Designing a minibinder against protein phosphatase 1 regulatory subunit 7

The target is protein phosphatase 1 regulatory subunit 7 from leotiomyceta.

Target sequence: MLTEVQEIENLDTLTGLEELWLGKNKITELKNISHLSNLKILSIQSNRLPQITGLSNLPNLEELYISHNALTEISGLDSNVNLRVLDISNNKITHLANIGPLEHLEELWASSNLLSSFEEVERELAKKKELNTVYFEMNPLQLRSPALYRNKVRLGLPQIQQIDASMCQPFPLF

Starting binder: QIKSFFFENEEEFEAALESIFKELGDYVTKLAAFHDDDDPDIRTIELYVNVDGELTLYILSYKKQ

Predicted structure:
């Protein structure tokens, strides 16, 4: 199938490629992208990926959109230290883990997963000084405690400016 | 500018794609690959080519038989 990365002949010759958009294809595994070292934006949204693989040679990657796949964990991002935006929405991810190397993360879009622990959110994300936007809507975190959810996230992540589609209001000084 | 091509078969599509990669590959900054929204047997590759600030979008499509 031509829409799978491994079926596009000579894709690896496009060494100046900065953006690759492969959304809504039936991709089950990322192949033939290891030479795209200048890649800054990768979208593989709405595919059939069970895990994140094949990204270890993409040091310049700044944005990864991998929503609507079959991910059960976050992994395979240890080399992607320049990521600013990670969209893992609409997967089956149960834990925030393996994102320690993402020290420059600005936005984490994790809606519609199986995330359940506010302690885990704080432990994994509070040290990320550039993180300003999180989406956790439609996780057990939000569904089990809807009235307290935003306040618990805000208390655990004081650096955050936006939770889901709503901005955090500054505290009035008066 | 936009240059759009609809090929009769996969062989012509692949030959055109190879020619663009050979002649313009150094200038390709963005690639998108998808199926048509209305007919999933129509396959499309979009190539954004930037030659010294001159942007051309190549749209190459064919229908799988």
């Amino acid at each position: 199938m031509l829409t799978e990365v491994q079926e596009i002949e000579n894709l690896d010759t496009l060494t100046g490629l900065e953006e690759l958009w492969l959304g809504k294809n039936k991709i089950t595994e990322l192949k033939n992208i290891s030479h795209l070292s200048n890649l800054k934006i990768l979208s593989i949204q709405s595919n059939r990926l069970p895990q994140i693989t094949g990204l270890s040679n993409l040091p310049n990657l700044e944005e990864l959109y991998i929503s609507h796949n079959a991910l059960t964990e976050i992994s395979g991002l240890d080399s992607n230290v320049n990521l600013r935006v990670l969209d893992i929405s609409n997967n089956k991810i149960t834990h925030l883990a393996n994102i320690g190397p993402l020290e420059h993360l600005e936005e984490l879009w994790a809606s519609s997963n199986l995330l359940s622990s506010f302690e885990e959110v704080e432990r994994e994300l509070a040290k990320k000084k550039e993180l300003n936007t999180v989406y956790f809507e439609m996780n057990p975190l939000q569904l089990r405690s809807p009235a307290l959810y935003r306040n618990k996230v805000r208390l655990g992540l004081p650096q955050i400016q936006q939770i889901d589609a709503s901005m955090c209001q500054p505290f009035p000084l008066f | 500018q936009i240059k759009s091509f609809f090929f009769e078969n996969e062989e012509e599509f692949e030959a055109a794609l190879e020619s663009i990669f050979k002649e313009l590959g150094d200038y390709v900054t963005k690639l998108a690959a998808f199926h048509d929204d209305d007919d999933p047997d129509i396959r499309t590759i979009e190539l954004y080519v930037n030659v010294d600030g001159e942007l051309t979008l190549y749209i190459l499509s064919y229908k799988k038989q």

All structures and binding effects here are computed rather than measured, and may be mistaken.

Q: With the starting binder as the baseline, what does I45V/Y62I do?

A: The modelled interface is essentially unchanged, so the baseline stays. Valine at binder strand position 45 rests against target I8, which isoleucine only grazes, while position 62 gives up a faint contact with target L2.

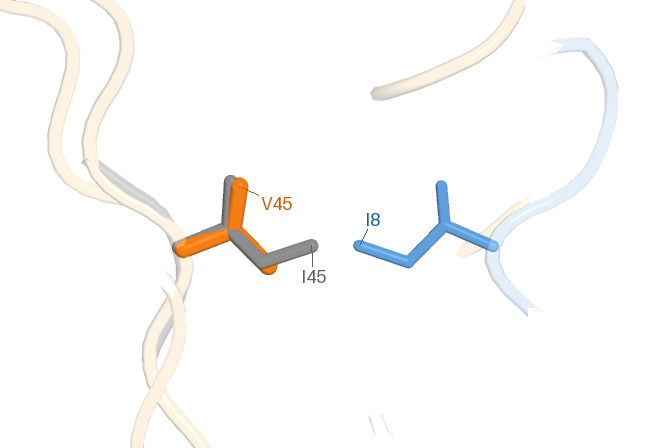
Binder I45V beside target I8, with the old side chain gray, the new one orange and target residues blue, as in all close-ups. The close-ups each come from a single predicted structure, whose polar contacts are dashed; the discussion ignores those that don't recur across predictions.

Q: How does A32P/F34L, in the binder's second strand, fare?

A: The modelled interface deteriorates sharply, and no reliable placement emerges. In the baseline, both residues touch the target only lightly, but their neighbors, binder L31 and A33, form backbone hydrogen bonds with target W21. Proline lacks an amide hydrogen and fits strands poorly, so it may disrupt this pairing.

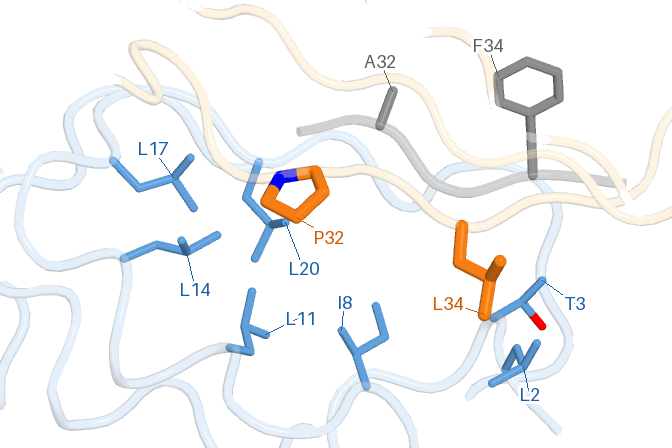
Binder A32P/F34L, overlaid on the baseline's pose, near target L2, T3, L17 and L20.

Q: What about K30R/L31H/A33Q, along the same strand?

A: This brings a large deterioration in the modelled interface. Binder R30 keeps the salt bridge to target E19, the backbone pairing survives, and binder Q33 adds contact with target L2. The contacts offer no clear explanation, though polar H31 may be ill suited to lying against target L17 and L20.

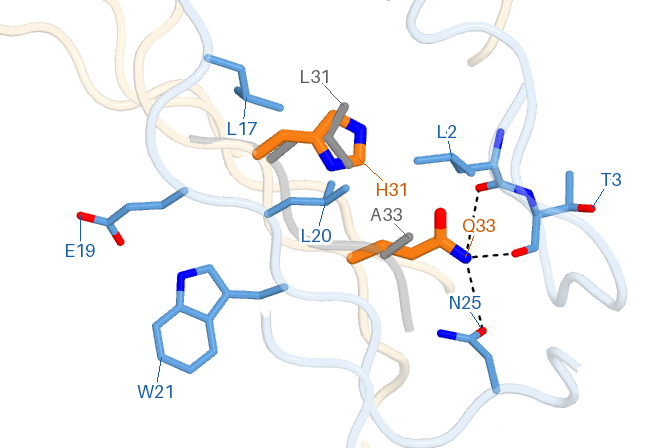
Binder L31H/A33Q with target L2, L17, E19, L20, W21 and N25.

Q: What happens with F13L/K30H/A33Y?

A: The modelled interface deteriorates severely, leaving the binder's position uncertain. In the baseline, binder helix residue F13 lies against target L2, K30 pairs its charge with target E19, and A33 bonds to target W21 and N25. Mostly uncharged histidine may weaken the charge pair, and tyrosine may crowd the paired strands.

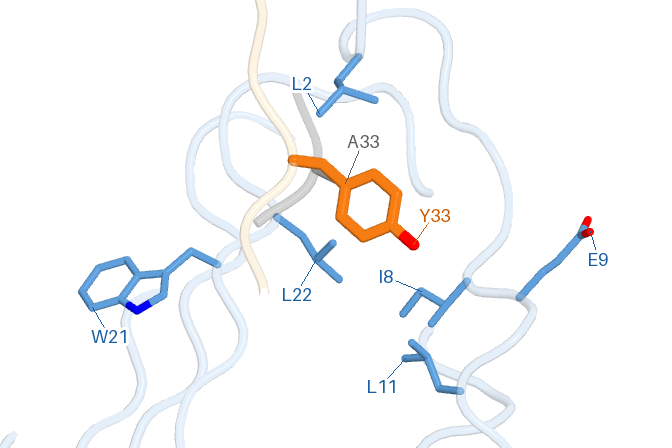
Binder A33Y near target L2, I8, W21 and L22.

Q: What does the mutant F21Y/T29N do?

A: The modelled interface plainly deteriorates. On the binder helix, F21 covers target I8, N10 and L14, whereas tyrosine retains only L14. Binder N29 preserves the backbone bonds to target E18 and E19. Reduced packing is a plausible cause, although asparagine also favors strands less than threonine does.

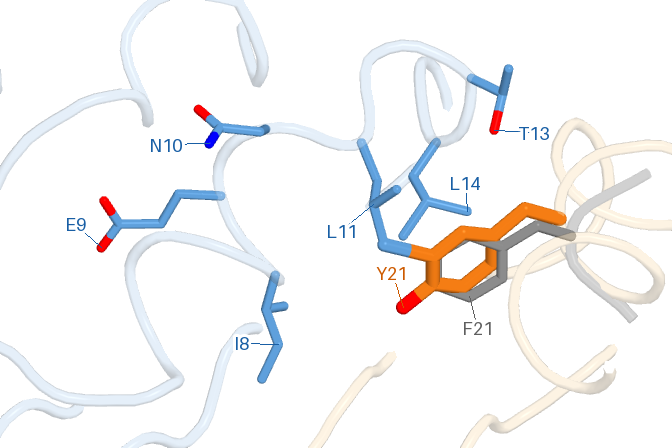
Binder F21Y with target I8, N10 and L14.

Q: How does the model respond to E10S/L31R?

A: Its interface deteriorates greatly, with no dependable arrangement of the complex. Binder helix residue E10 only brushes target L2 in the baseline, while binder L31 nestles against target L17 and L20. Placing a long, charged arginine among those leucines is the likelier problem.

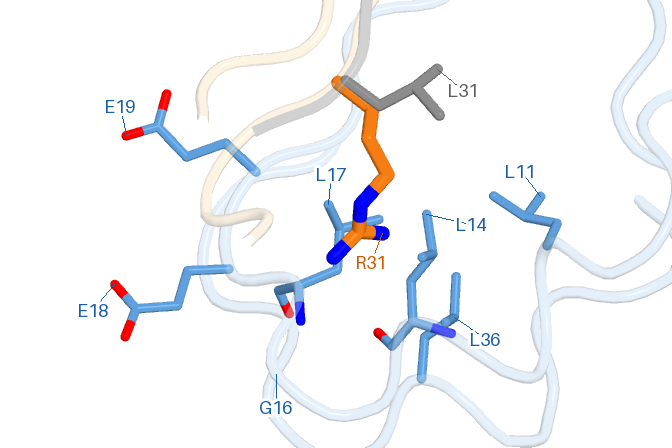
Binder L31R, overlaid on the baseline's pose, near target L11, L14, L17 and E19.

Q: What comes of F21W/K30R/A32D?

A: The modelled interface holds about level, and the baseline stays. Tryptophan at binder 21 trades target I8 for L11, keeps N10 and L14, and hydrogen-bonds to T13 and the N10 backbone. Binder R30 maintains the salt bridge to target E19, and binder D32 meets target W21. Since K30R is tolerated here, it probably does not explain the result of K30R/L31H/A33Q.

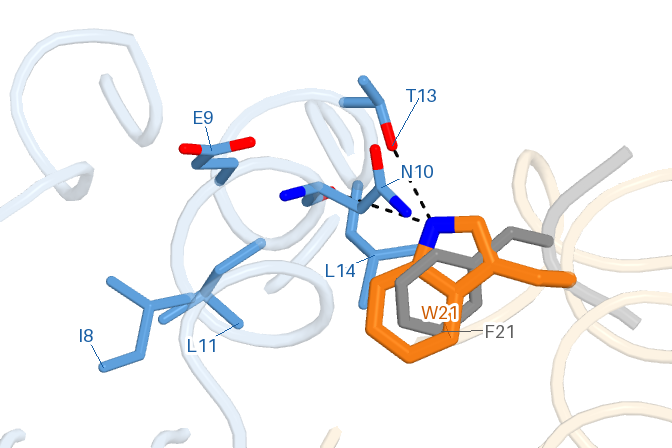
Binder F21W with target I8, N10, L11, T13 and L14.

Q: What is the effect of E14R/V28F?

A: The modelled interface deteriorates markedly. Binder R14, on the helix, reaches target M1, where glutamate only skims L2. Binder loop position 28 still touches target L14, and binder R43 gains target T3. These contacts do not explain the decline, which could reflect the charge reversal or the bulkier loop residue.

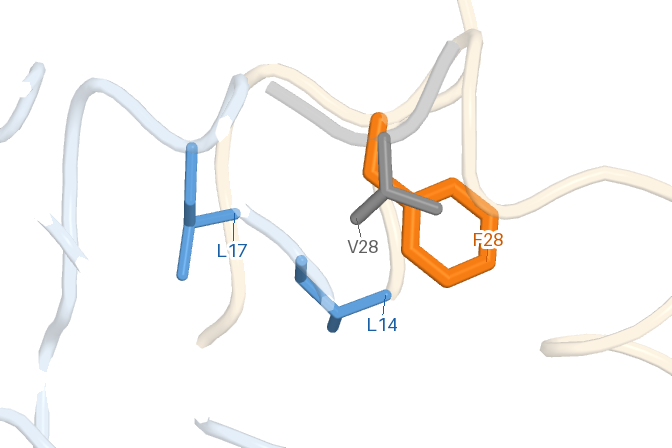
Binder V28F beside target L14 and L17.

Q: And F34R/I45Y, on neighboring binder strands?

A: A clear deterioration of the modelled interface follows. Binder Y45 lies against target V5 and I8 and hydrogen-bonds to the V5 backbone, more than isoleucine manages. Binder R34 keeps a faint contact with target N25 but leaves G23. Perhaps removing the phenylalanine disturbs the binder's own fold, though the contacts cannot tell us.

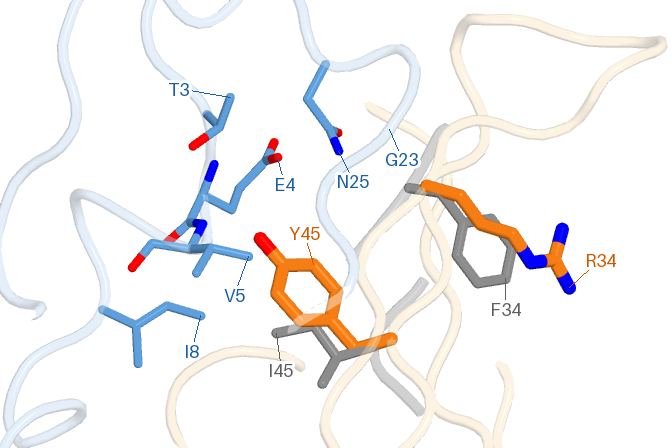
Binder F34R/I45Y with target V5, I8, G23 and N25.

Q: Where does K30H/A33M lead?

A: The modelled interface plainly deteriorates. Binder M33 keeps alanine's backbone bonds and extends to target V5, I8 and L22. Binder H30, however, replaces the salt bridge to target E19 with a hydrogen bond and leaves target W21. Lysine's charge and long stem may be worth more than methionine's added packing.

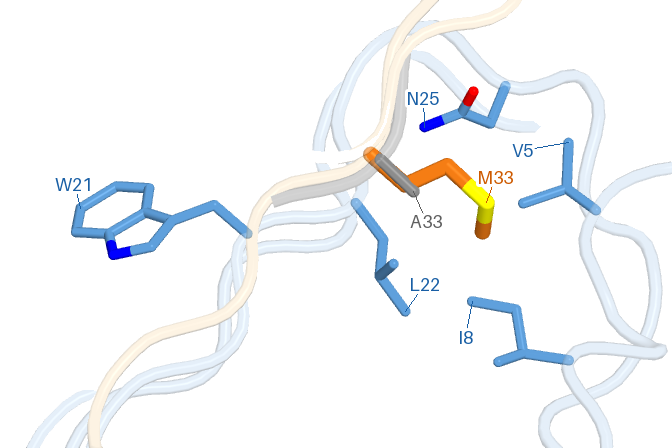
Binder A33M with target V5, I8, W21, L22 and N25.

Q: What does D26Q/A32V do?

A: The modelled interface improves, and this mutant becomes the baseline. Binder V32, a strand-friendly hydrophobic residue, rests on target W21, which alanine hardly reaches. At the helix end, binder Q26 gains a backbone bond to target T13. Binder F21, V28 and R43 add polar contacts with target T13, L17 and E4, respectively, although binder L31 leaves target L17. Either substitution could be responsible.

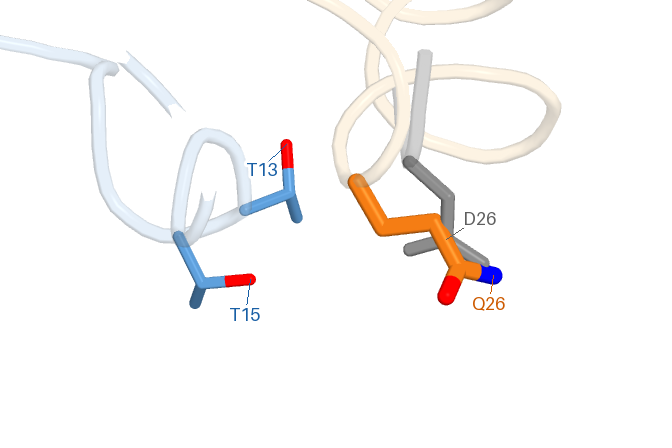
Binder D26Q near target T13 and T15.

Q: How does F13Q/E18L, on the binder helix, compare with this baseline?

A: There is no appreciable change in the modelled interface, so neither substitution is kept. Binder L18 meets target N10, where glutamate has no lasting contact, and position 13 loses a slight touch with target T3.

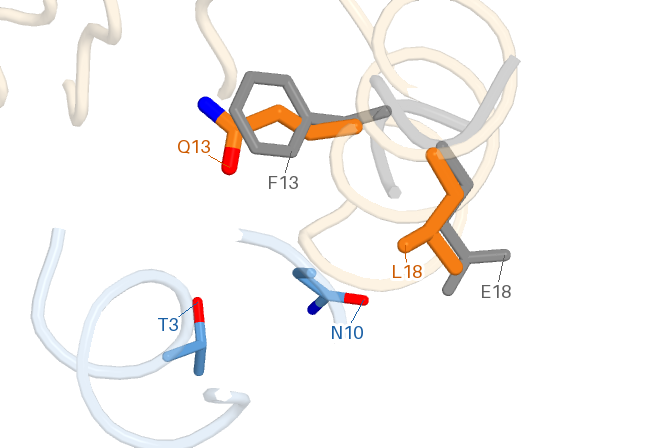
Binder F13Q/E18L near target T3 and N10.

Q: What happens with E14K/L31E?

A: The modelled interface deteriorates badly. Binder position 14 loses target M1. Binder E31 keeps the backbone pairing and target L20 but loses L2, and binder V28's backbone bond to target L17 disappears. Burying a carboxylate among leucines is probably costly.

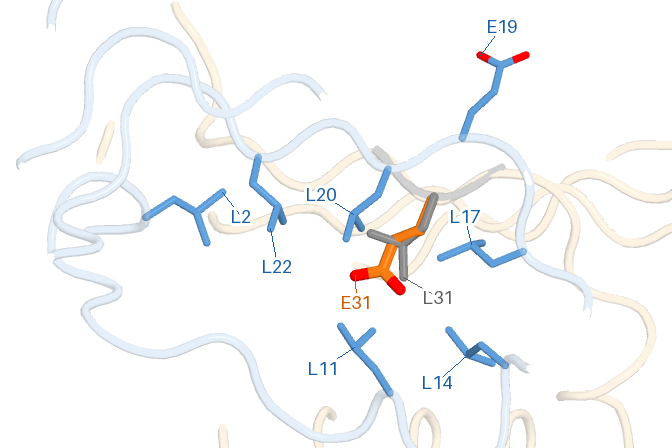
Binder L31E among target L2, L11, L14, L17 and L20.

Q: What results from L17V/H35P/R43L?

A: The modelled interface improves, and all these substitutions join the baseline. Binder V17 gives the helix a new contact with target M1. Binder P35, at the end of the second strand, settles against target K24, which histidine only grazes. Binder L43 stays on target T3 and E4 but gives up arginine's salt bridge. Closer nonpolar packing may outweigh that loss.

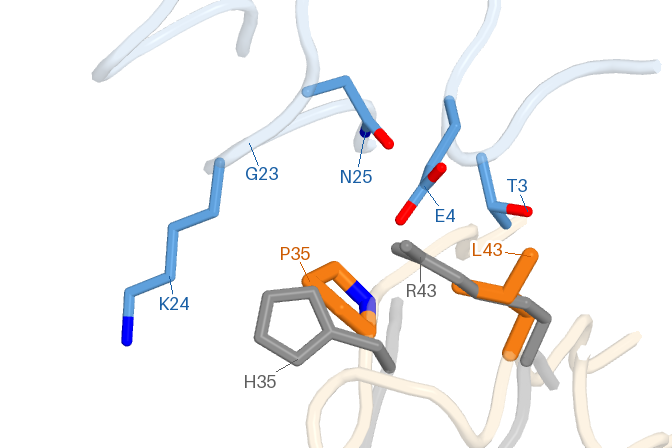
Binder H35P/R43L with target T3, E4 and K24.

Q: What does F13Q/E18L do on this baseline?

A: Here the modelled interface improves, and the pair is carried forward. Binder L18 now reaches target M1 as well as N10, while position 13 loosens its contact with M1 and binder A33 loses its bond to target N25. The same pair made no difference earlier, so context matters. L17V/H35P/R43L may have brought M1 within the leucine's reach.

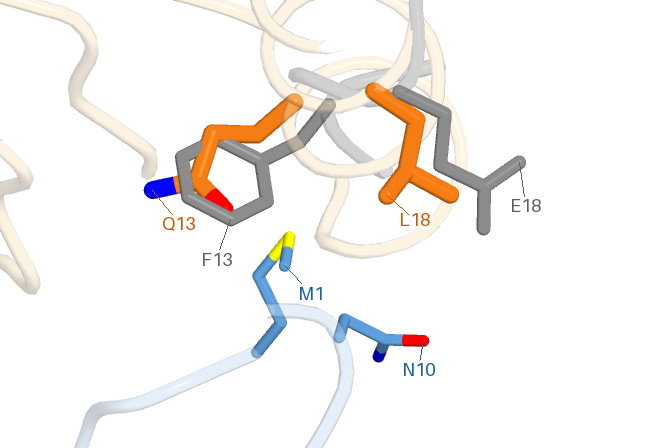
Binder F13Q/E18L with target M1 and N10.

Q: How does E14L/G25H, also on the helix, fare?

A: The modelled interface deteriorates steeply. Binder H25 lies against target T13 and bonds to its backbone, and binder A33 regains target N25. Yet binder positions 14, 17 and 18 all lose target M1, and binder F21 loses its bond to T13. A ring in place of glycine may push the helix aside, or E14 may help position it.

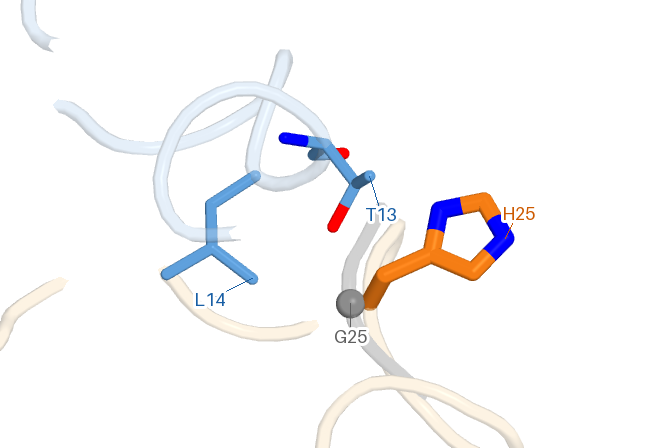
Binder G25H beside target T13 and L14.

Q: What about L31V/L43W?

A: The result is a large deterioration of the modelled interface. Shorter V31 on the binder exchanges target L2 for L17, while binder W43 remains on target T3 and E4. Binder E10 and I45 lose target M1, and binder K64 loses E4. Either size change could unsettle the packing around the target's N-terminus.

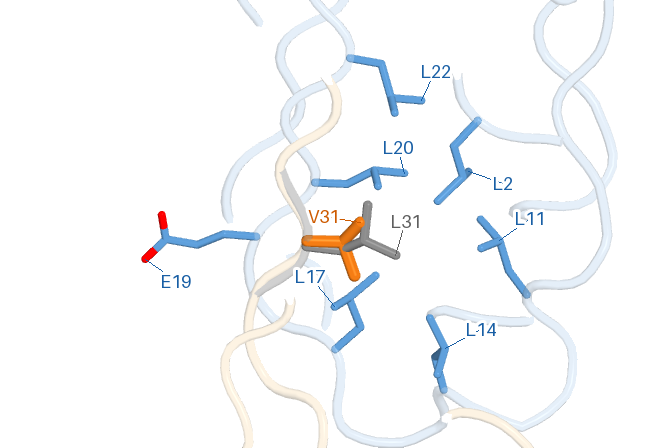
Binder L31V among target L2, L17 and L20.

Q: What does Q13V/E14W/L31M do?

A: The modelled interface deteriorates considerably. Binder W14 covers target M1 and L2, and binder A33 recovers target N25, but binder positions 10, 13, 17 and 18 lose M1. Binder M31 shifts from target L2 to L11. Tryptophan may displace its neighbors, and methionine may not reproduce leucine's branched shape.

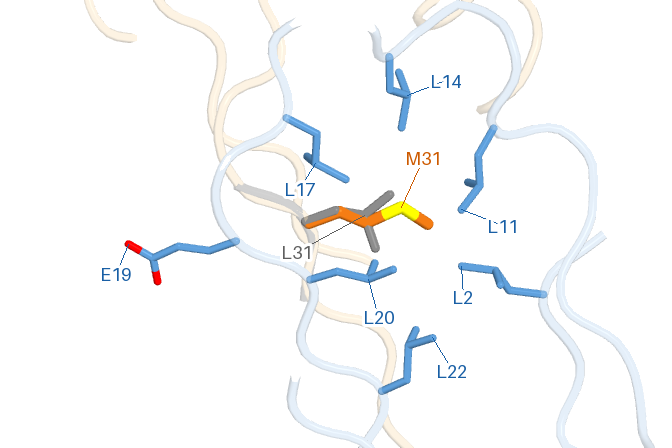
Binder L31M among target L2, L11 and L20.

Q: What is the effect of Q26E/L31Q?

A: The modelled interface deteriorates heavily. Binder position 26 touches the target only faintly either way. Binder Q31 keeps the backbone pairing and target L20 but loses L2. Although binder A33 regains target N25, binder E14, V17 and L18 all lose target M1. A polar amide probably fits poorly among the leucines.

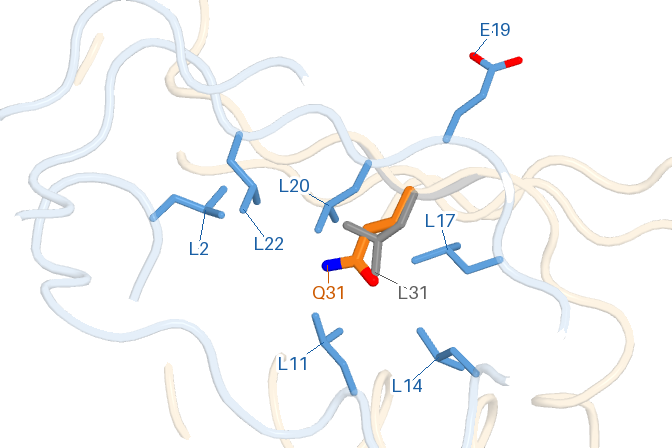
Binder L31Q among target L2, L17 and L20.

The best design carries F13Q/L17V/E18L/D26Q/A32V/H35P/R43L, and its confidently modelled interface is greatly improved over the start.

Final binder: QIKSFFFENEEEQEAAVLSIFKELGQYVTKLVAFPDDDDPDILTIELYVNVDGELTLYILSYKKQ

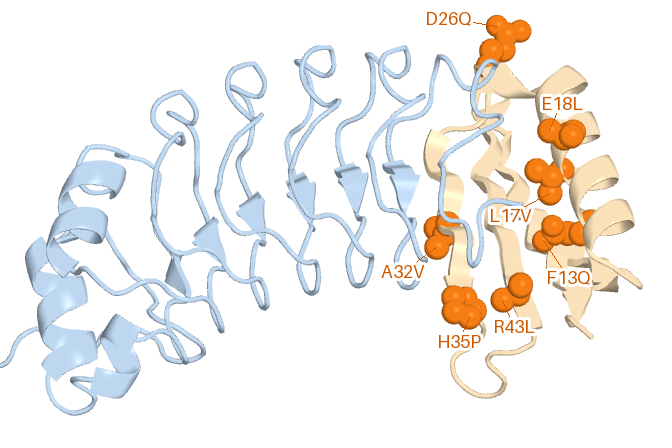
The whole final complex, with the target pale blue, the binder pale orange and side chains that differ from the start as orange spheres.

The predictions favor a binder strand whose T29, L31 and A33 backbones pair with target E18, E19 and W21. Along it, they favor a long, positive side chain at 30 for target E19, leucine at 31 for target L2 and L20, valine at 32 for target W21, and a small residue at 33. Proline suits the strand's end at 35, against target K24.

On the binder helix, the preferred arrangement surrounds target M1 with E10, E14 and hydrophobic V17 and L18. An aromatic residue at 21, phenylalanine or tryptophan, covers target N10 and L14, with binder V28 alongside. Binder L43 and I45 pack against the target's N-terminal residues, while binder D37 and K64 complement the charges of target K24 and E4.

The predictions argue against proline within the paired strand, histidine at binder 30, and added bulk at 25, 28 or 33. Every mutant replacing binder L31 or E14 deteriorates sharply, even with hydrophobic replacements. Because substitutions always come in groups, these individual preferences remain inferences.